Interviewer: Which surface of the target does this nanobody cover?

Designer: The target is a DUF6957 domain-containing protein from Shewanella, and the binder covers one face of its N-terminal helix along with neighbouring strand and loop residues. Every structure and binding outcome here is computed rather than measured.

Interviewer: Both chains are numbered sequentially, without an antibody scheme. The target is: MTEKLAQQAEITAELFSLEGIPTAYGCRMDDIEQMKLHCKSIQPFKAWCVVSEWIIWIIDVPQGTPGTHPIKELVLANHIIEDGQGRFPSGGWVRTTMVIHTHHNCIFETNNTFYILVGSGNSKRLSLNEFGQKIKLFSQIY

The starting nanobody, our current lead, is: QVQLVESGGGLVQPGRSLRLSCAASGYTVRKFPMAWYRQAPGKQRELVASITTRGSTYYADSVKGRFTISRDNGKNTVYLQMNSLKPEDTAVYYCNVQYLKYWGQGTQVTVSS

Computed backbone of the complex, before any changes:
Amino acid sequence: MTEKLAQQAEITAELFSLEGIPTAYGCRMDDIEQMKLHCKSIQPFKAWCVVSEWIIWIIDVPQGTPGTHPIKELVLANHIIEDGQGRFPSGGWVRTTMVIHTHHNCIFETNNTFYILVGSGNSKRLSLNEFGQKIKLFSQIY
Amino acid sequence: QVQLVESGGGLVQPGRSLRLSCAASGYTVRKFPMAWYRQAPGKQRELVASITTRGSTYYADSVKGRFTISRDNGKNTVYLQMNSLKPEDTAVYYCNVQYLKYWGQGTQVTVSS
């Protein structure tokens, strides 16, 4: 019991760590409503999600992998401020799918969602193997 | 050994206040997102309040404006200040690192005339 609690706490600290290299991305709290309008002007039916306390995972694809980009990016956010379609509860966390576009230095677009990144945040470089190990760890905290 | 001990529960009249404490040993509360949950008899455990490592807070709608979560890193303790208590706040309250599946004994809060 106590050993499993300590192990899960350490997994949680690893998964929600924001340590990394500072980025120049993010918007101010006062800019959120303007950024929502930008999302709607780009694609009015795509969901948006306002987040803070975020990190960008930069995933290196192994050299020589045919037909893939050498770098893939995801956003992890430890705090959801507001999800426009109510899919994610406020105060929760999110791990995005692949980022396909970035707009206005703070809107990180995936296939299904615009993520509005509030405040400052870091990035962290991961190998594909490290990424796979972290994804496996998420399944252990369910 | 890692341990979280909840305290501060009791029987109180409606409208009164209680402060719950969650003292940690074996790890530093500053490093983890921390949460208070509660479970009333016959109901599922629900998230009441949480605080991120950077200090952002979340409150369930049923307690927003009445409860305040805080962290004292010097005492390695997380608090839940509960004001304007109502009978529907009656539950066992649990503190934990957020998203963990294992639960201690909790502390009973009973709000009754």

What does Y58I do in the binder's CDR2?

Designer: It is predicted to bind worse. Y58 rests against target S90 and G91, where a flat ring may suit the exposed loop backbone. The variant has no reliable pose, so its contacts are unknown.

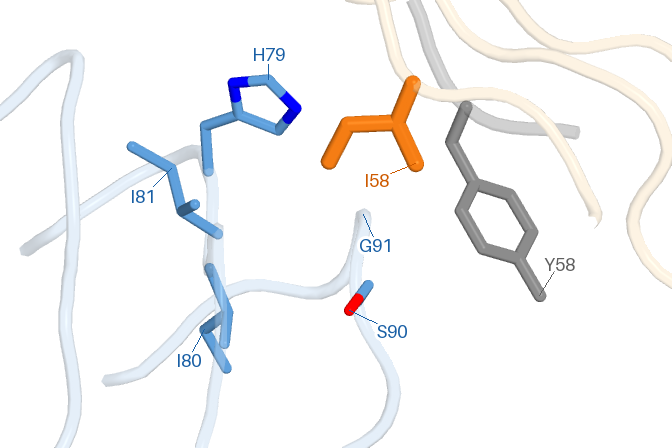
Y58I near target H79, S90 and G91, with the old side chain gray, the new one orange and target residues blue. Each close-up shows one of several predicted models, with close polar atoms joined by dashes; only those that persist from model to model count as bonds in the text.

Interviewer: And T52S, also in CDR2?

Designer: That scores below the current lead. T52 both touches and hydrogen-bonds to target E53. Serine keeps the hydroxyl but drops a methyl group, and the modelled complex is too uncertain to explain the decline.

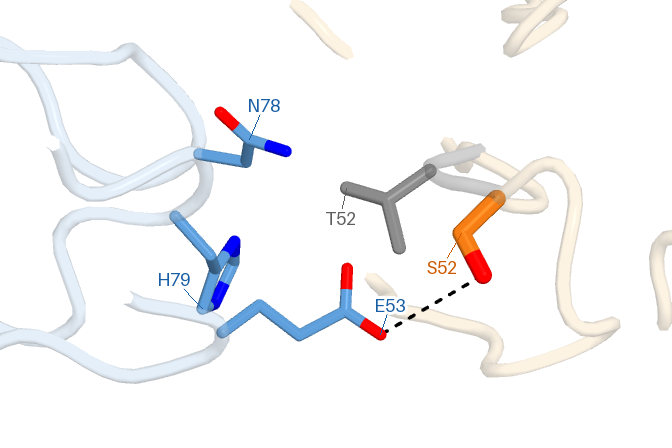
T52S beside target E53, N78 and H79.

Interviewer: What about Y58I/Q98M, which reaches into CDR3?

Designer: It is a poorer predicted binder, with no dependable placement. Q98 only grazes target T12 and G91. Since Y58I is unfavourable alone, this says little about methionine.

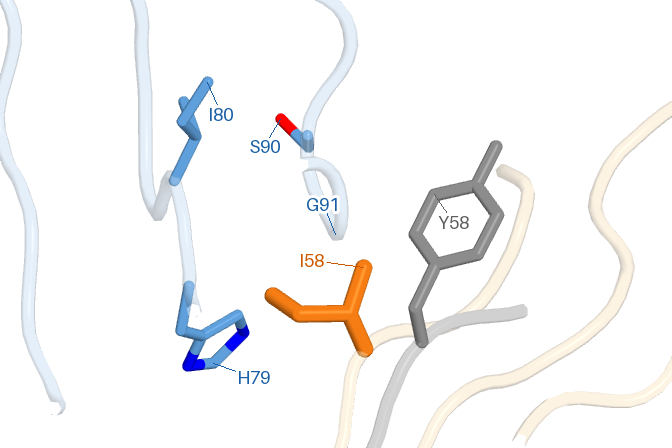
Y58I with target H79, I80, S90 and G91.

Interviewer: How does S56M/K101T fare?

Designer: The pair is predicted to be deleterious. In CDR2, S56 lies against target H79 and hydrogen-bonds to E53, using a hydroxyl that methionine lacks. K101 in CDR3 just brushes target Q8. The new contacts are unresolved.

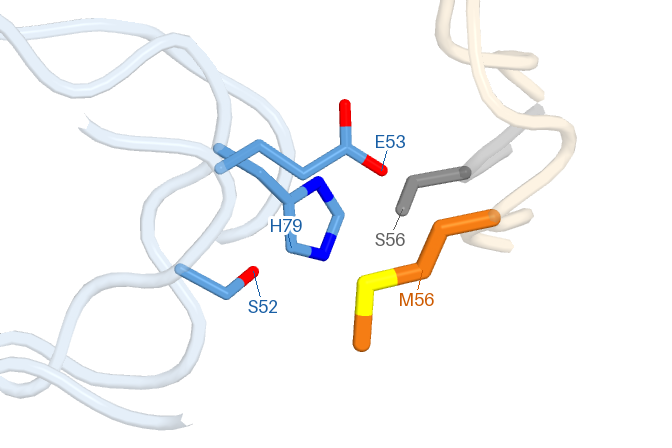
S56M near target S52, E53 and H79.

Interviewer: T53K/Q98Y?

Designer: It scores below the current lead. Both original residues make marginal contact, T53 with target E53. Larger replacements might crowd the interface, but no trustworthy pose confirms that.

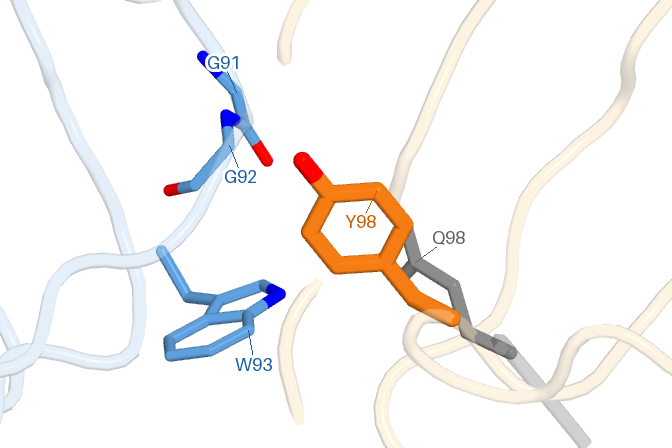
Q98Y beside target G91, G92 and W93.

Interviewer: What happens with P33Y/R54K?

Designer: Predicted binding is worse. P33 in CDR1 sits on target T12, and R54 in CDR2 lies along target L18 and E53. Tyrosine adds bulk and lysine keeps the positive charge, but the placement is uncertain and their effects are inseparable.

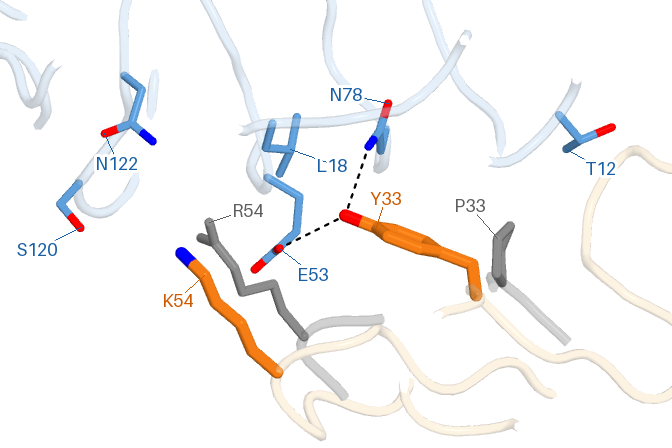
P33Y/R54K with target T12, L18, E53 and N78.

Interviewer: And F32R/Y102I?

Designer: This is a poorer predicted binder. Both rings lean on the target helix, F32 from CDR1 on A9 and A13, and Y102 from CDR3 on K4 and Q8. Arginine seems ill suited to those nonpolar alanines, though no clear pose emerges.

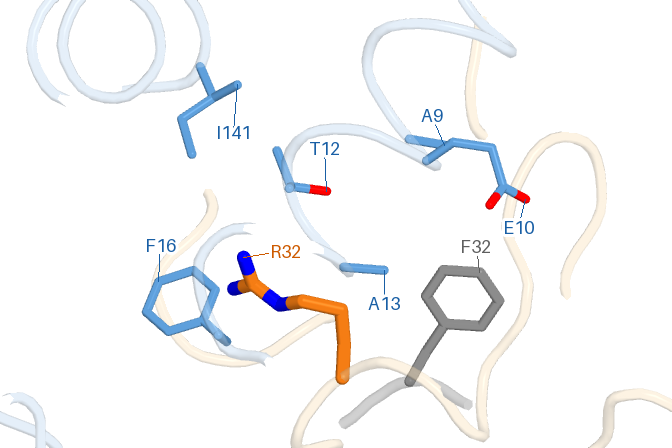
F32R near target A9, T12 and A13.

Interviewer: What of S56Q/L100W?

Designer: It is predicted to bind worse. L100 in CDR3 fits against target Q8 and A9, while S56 bonds to target E53. Both replacements may be too large, but their positions cannot be trusted.

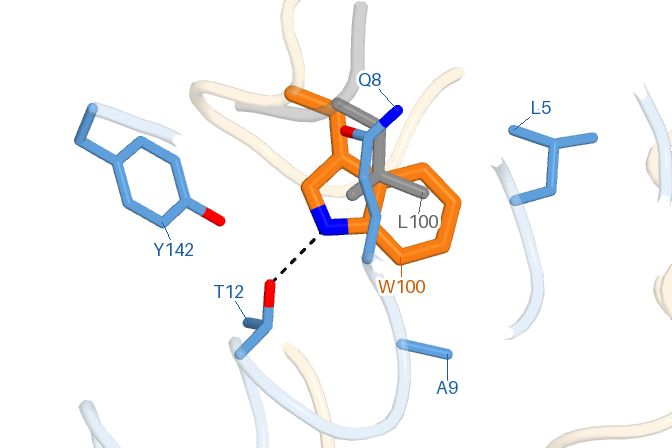
L100W beside target Q8, A9 and T12.

Interviewer: How about T53R/V97L?

Designer: The variant scores below the current lead and has no settled pose. V97 in CDR3 touches target T12, where leucine might fit less well. A positive charge at binder position 53 looks complementary to target E53, yet neither variant carrying one improves.

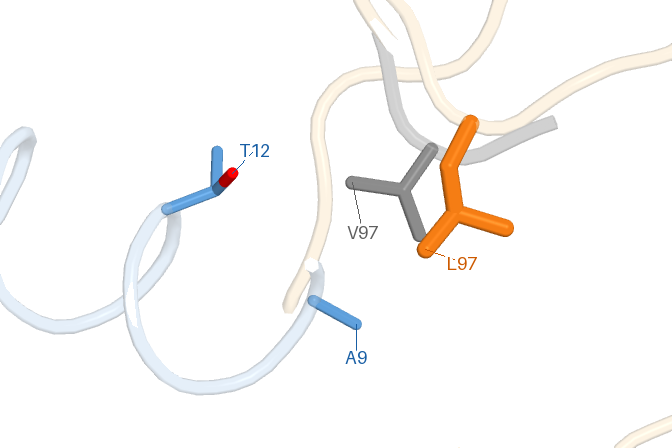
V97L with target A9 and T12.

Interviewer: F32S/S56D?

Designer: That is predicted to bind far worse. Serine removes the ring covering target A9 and A13, and aspartate puts a negative charge near target E53. Either could contribute, and the new arrangement is undetermined.

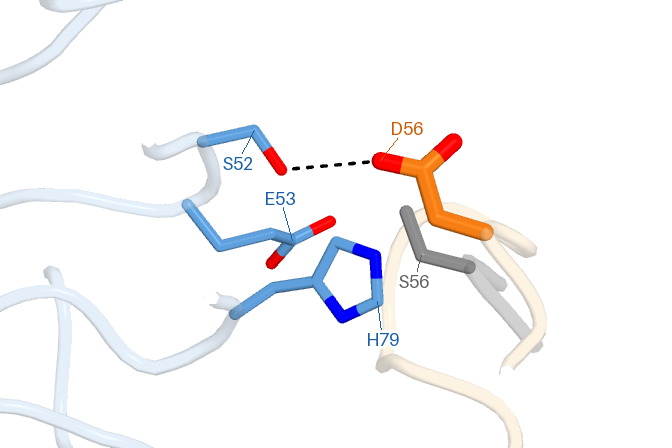
S56D near target S52, E53 and H79.

Interviewer: What does R54L/S56D give?

Designer: A poorer predicted binder, again without a reliable pose. Both original residues contact target E53. Removing a positive charge and adding a negative one plausibly makes CDR2 a worse partner for that glutamate.

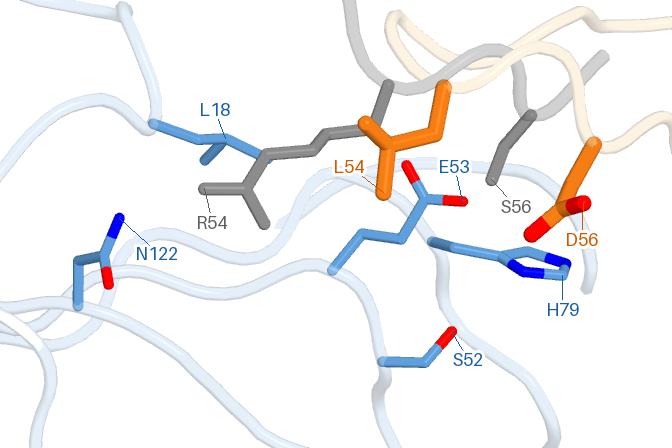
R54L/S56D beside target L18, E53 and H79.

Interviewer: And T52S/Y99Q?

Designer: It scores far above the starting design and becomes the current lead. In CDR3, Q99 keeps tyrosine's contacts with target F16 and W93, adds a hydrogen bond to target N78, and bonds through its backbone to target Y142. S52 retains the bond to target E53. Elsewhere, binder K31 and F32 gain contacts with target A13 and T12 respectively, and binder S50 bonds to the backbone of target G91.

Because T52S alone is unfavourable, Y99Q probably drives the gain. The slimmer, polar glutamine may let the loops settle more closely.

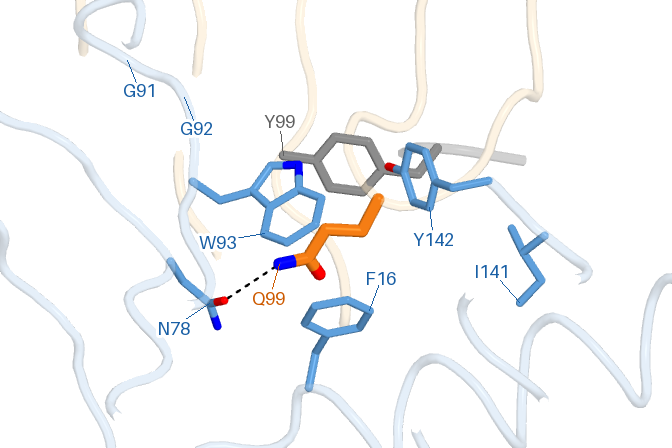
Y99Q with target F16, N78, W93 and Y142.

Interviewer: From there, what does Q98E/L100I do?

Designer: It is predicted to be strongly deleterious. In the current lead, Q98 bonds to the backbone of target G91 and, through its own backbone, to target Y142. L100 nestles against target A9, T12 and I141. Glutamate brings a charge and loses the amide donor, while isoleucine branches closer to the backbone. Without a credible pose, the cause stays open.

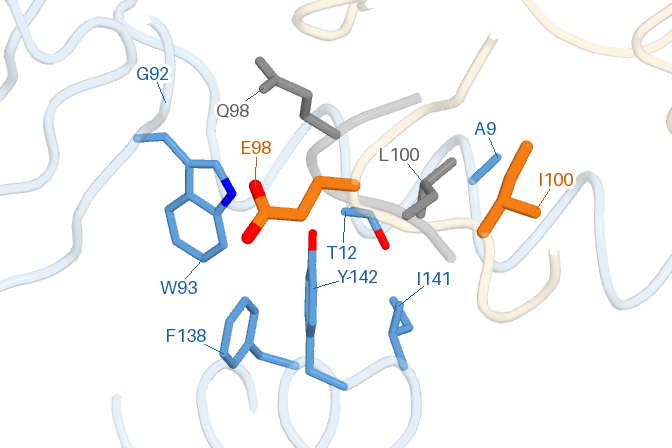
Q98E/L100I laid onto the earlier design's pose, near target A9, T12, I141 and Y142.

Interviewer: How does P33N/Q98M compare?

Designer: It is a better predicted binder, and both mutations are carried forward. P33 scarcely reaches target N78, whereas N33 hydrogen-bonds to its backbone. M98 gives up both of glutamine's bonds and only skims target G91, G92 and W93, and binder Q99 loses its bond to N78. The new asparagine bond may outweigh those losses, but neither mutation is tested alone.

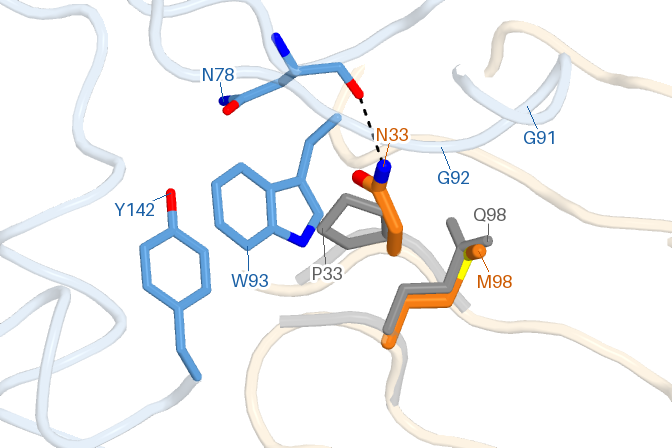
P33N/Q98M beside target N78, G91, G92 and W93.

Interviewer: What about Y58I on this background?

Designer: Here it is predicted to be beneficial, and it joins the current lead. I58 keeps contact with target S90 and trades G91 for H79. Binder N33 gains a bond to the backbone of target G91, M98 settles against that glycine, and binder S52 meets target H79. The binder's S50 bond to G91 disappears, as do its Q1 contact with target T2 and R54 contact with target L18.

The same mutation scores below the starting design, so context matters. Removing the ring may pay only once residues such as N33 and M98 can engage G91 instead.

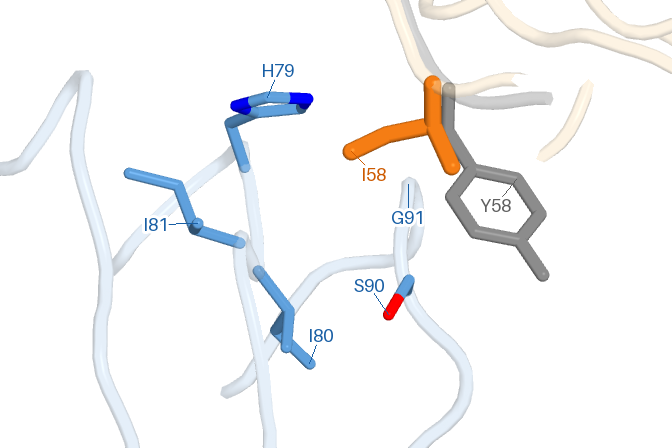
Y58I near target H79, S90 and G91.

Interviewer: And Q99W?

Designer: It scores far below the current lead. W99 keeps the contacts with target F16 and W93 and the backbone bond to Y142, and also reaches target G91 and G92, but the binder shifts. Its V2, F32 and L100 pick up target A6, E10 and Q8 respectively, while K31 leaves A13, F32 leaves T12, and N33 loses its bond to N78. Together with the tyrosine result, this suggests that a large ring here disturbs the wider fit.

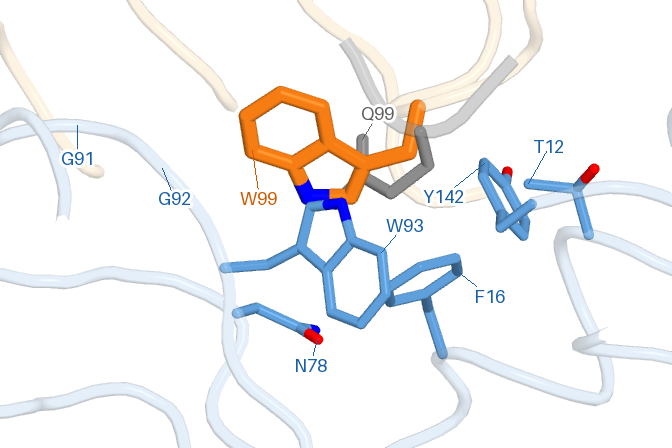
Q99W with target F16, G91, G92 and W93.

Interviewer: What does I58Y/K101D do?

Designer: It is predicted to bind worse, so the current lead stands. Y58 returns from target H79 to G91, and binder S50 regains its bond there. However, N33 loses its bond to G91, binder S52 leaves H79, and Q99 loses its backbone bond to target Y142. K101 rests on Y142, whereas D101 finds no steady partner. The decline agrees with the preceding Y58I result, leaving aspartate's share unknown.

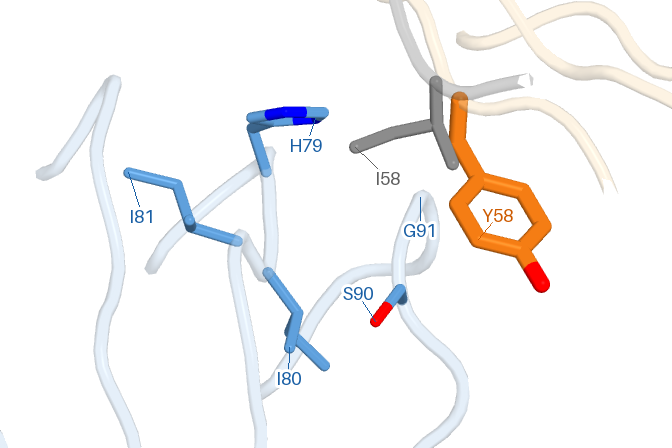
I58Y beside target H79, S90 and G91.

Interviewer: Which design is best overall?

Designer: P33N/T52S/Y58I/Q98M/Y99Q, which is predicted to bind far better than the start and has a confidently modelled interface. Its sequence is: QVQLVESGGGLVQPGRSLRLSCAASGYTVRKFNMAWYRQAPGKQRELVASISTRGSTIYADSVKGRFTISRDNGKNTVYLQMNSLKPEDTAVYYCNVMQLKYWGQGTQVTVSS

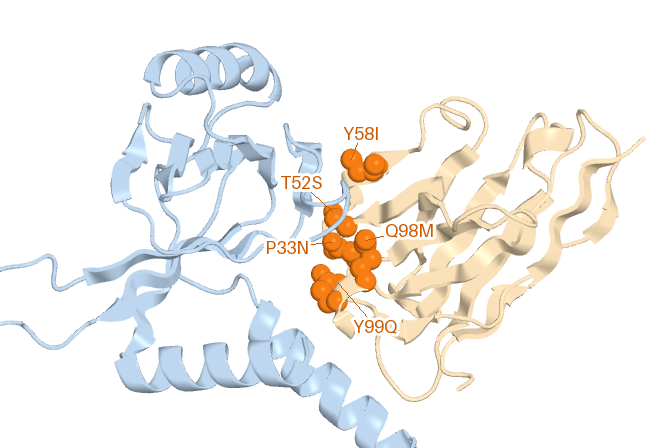
The final complex, with the target pale blue, the binder pale orange and side chains that differ from the start as orange spheres.

Interviewer: So what does this target want from a binder?

Designer: The predictions favor nonpolar cover for the target helix, with binder F32 and L100 over A9 and T12, and Y102 touching L5 and bonding to Q8. Around target E53, they favor small hydroxyl side chains at binder positions 52 and 56, with R54 alongside. Glutamine at 99 suits target F16 and W93 better than either ring tried. Binder N33 bonds to the target backbone at N78 and G91, and with N33, M98 and Q99 present, isoleucine is preferred at 58.

They argue against a bulky aromatic at 99. More tentatively, since the evidence comes from paired mutations, they disfavor acidic residues at 56 or 98 and losing the ring at 32.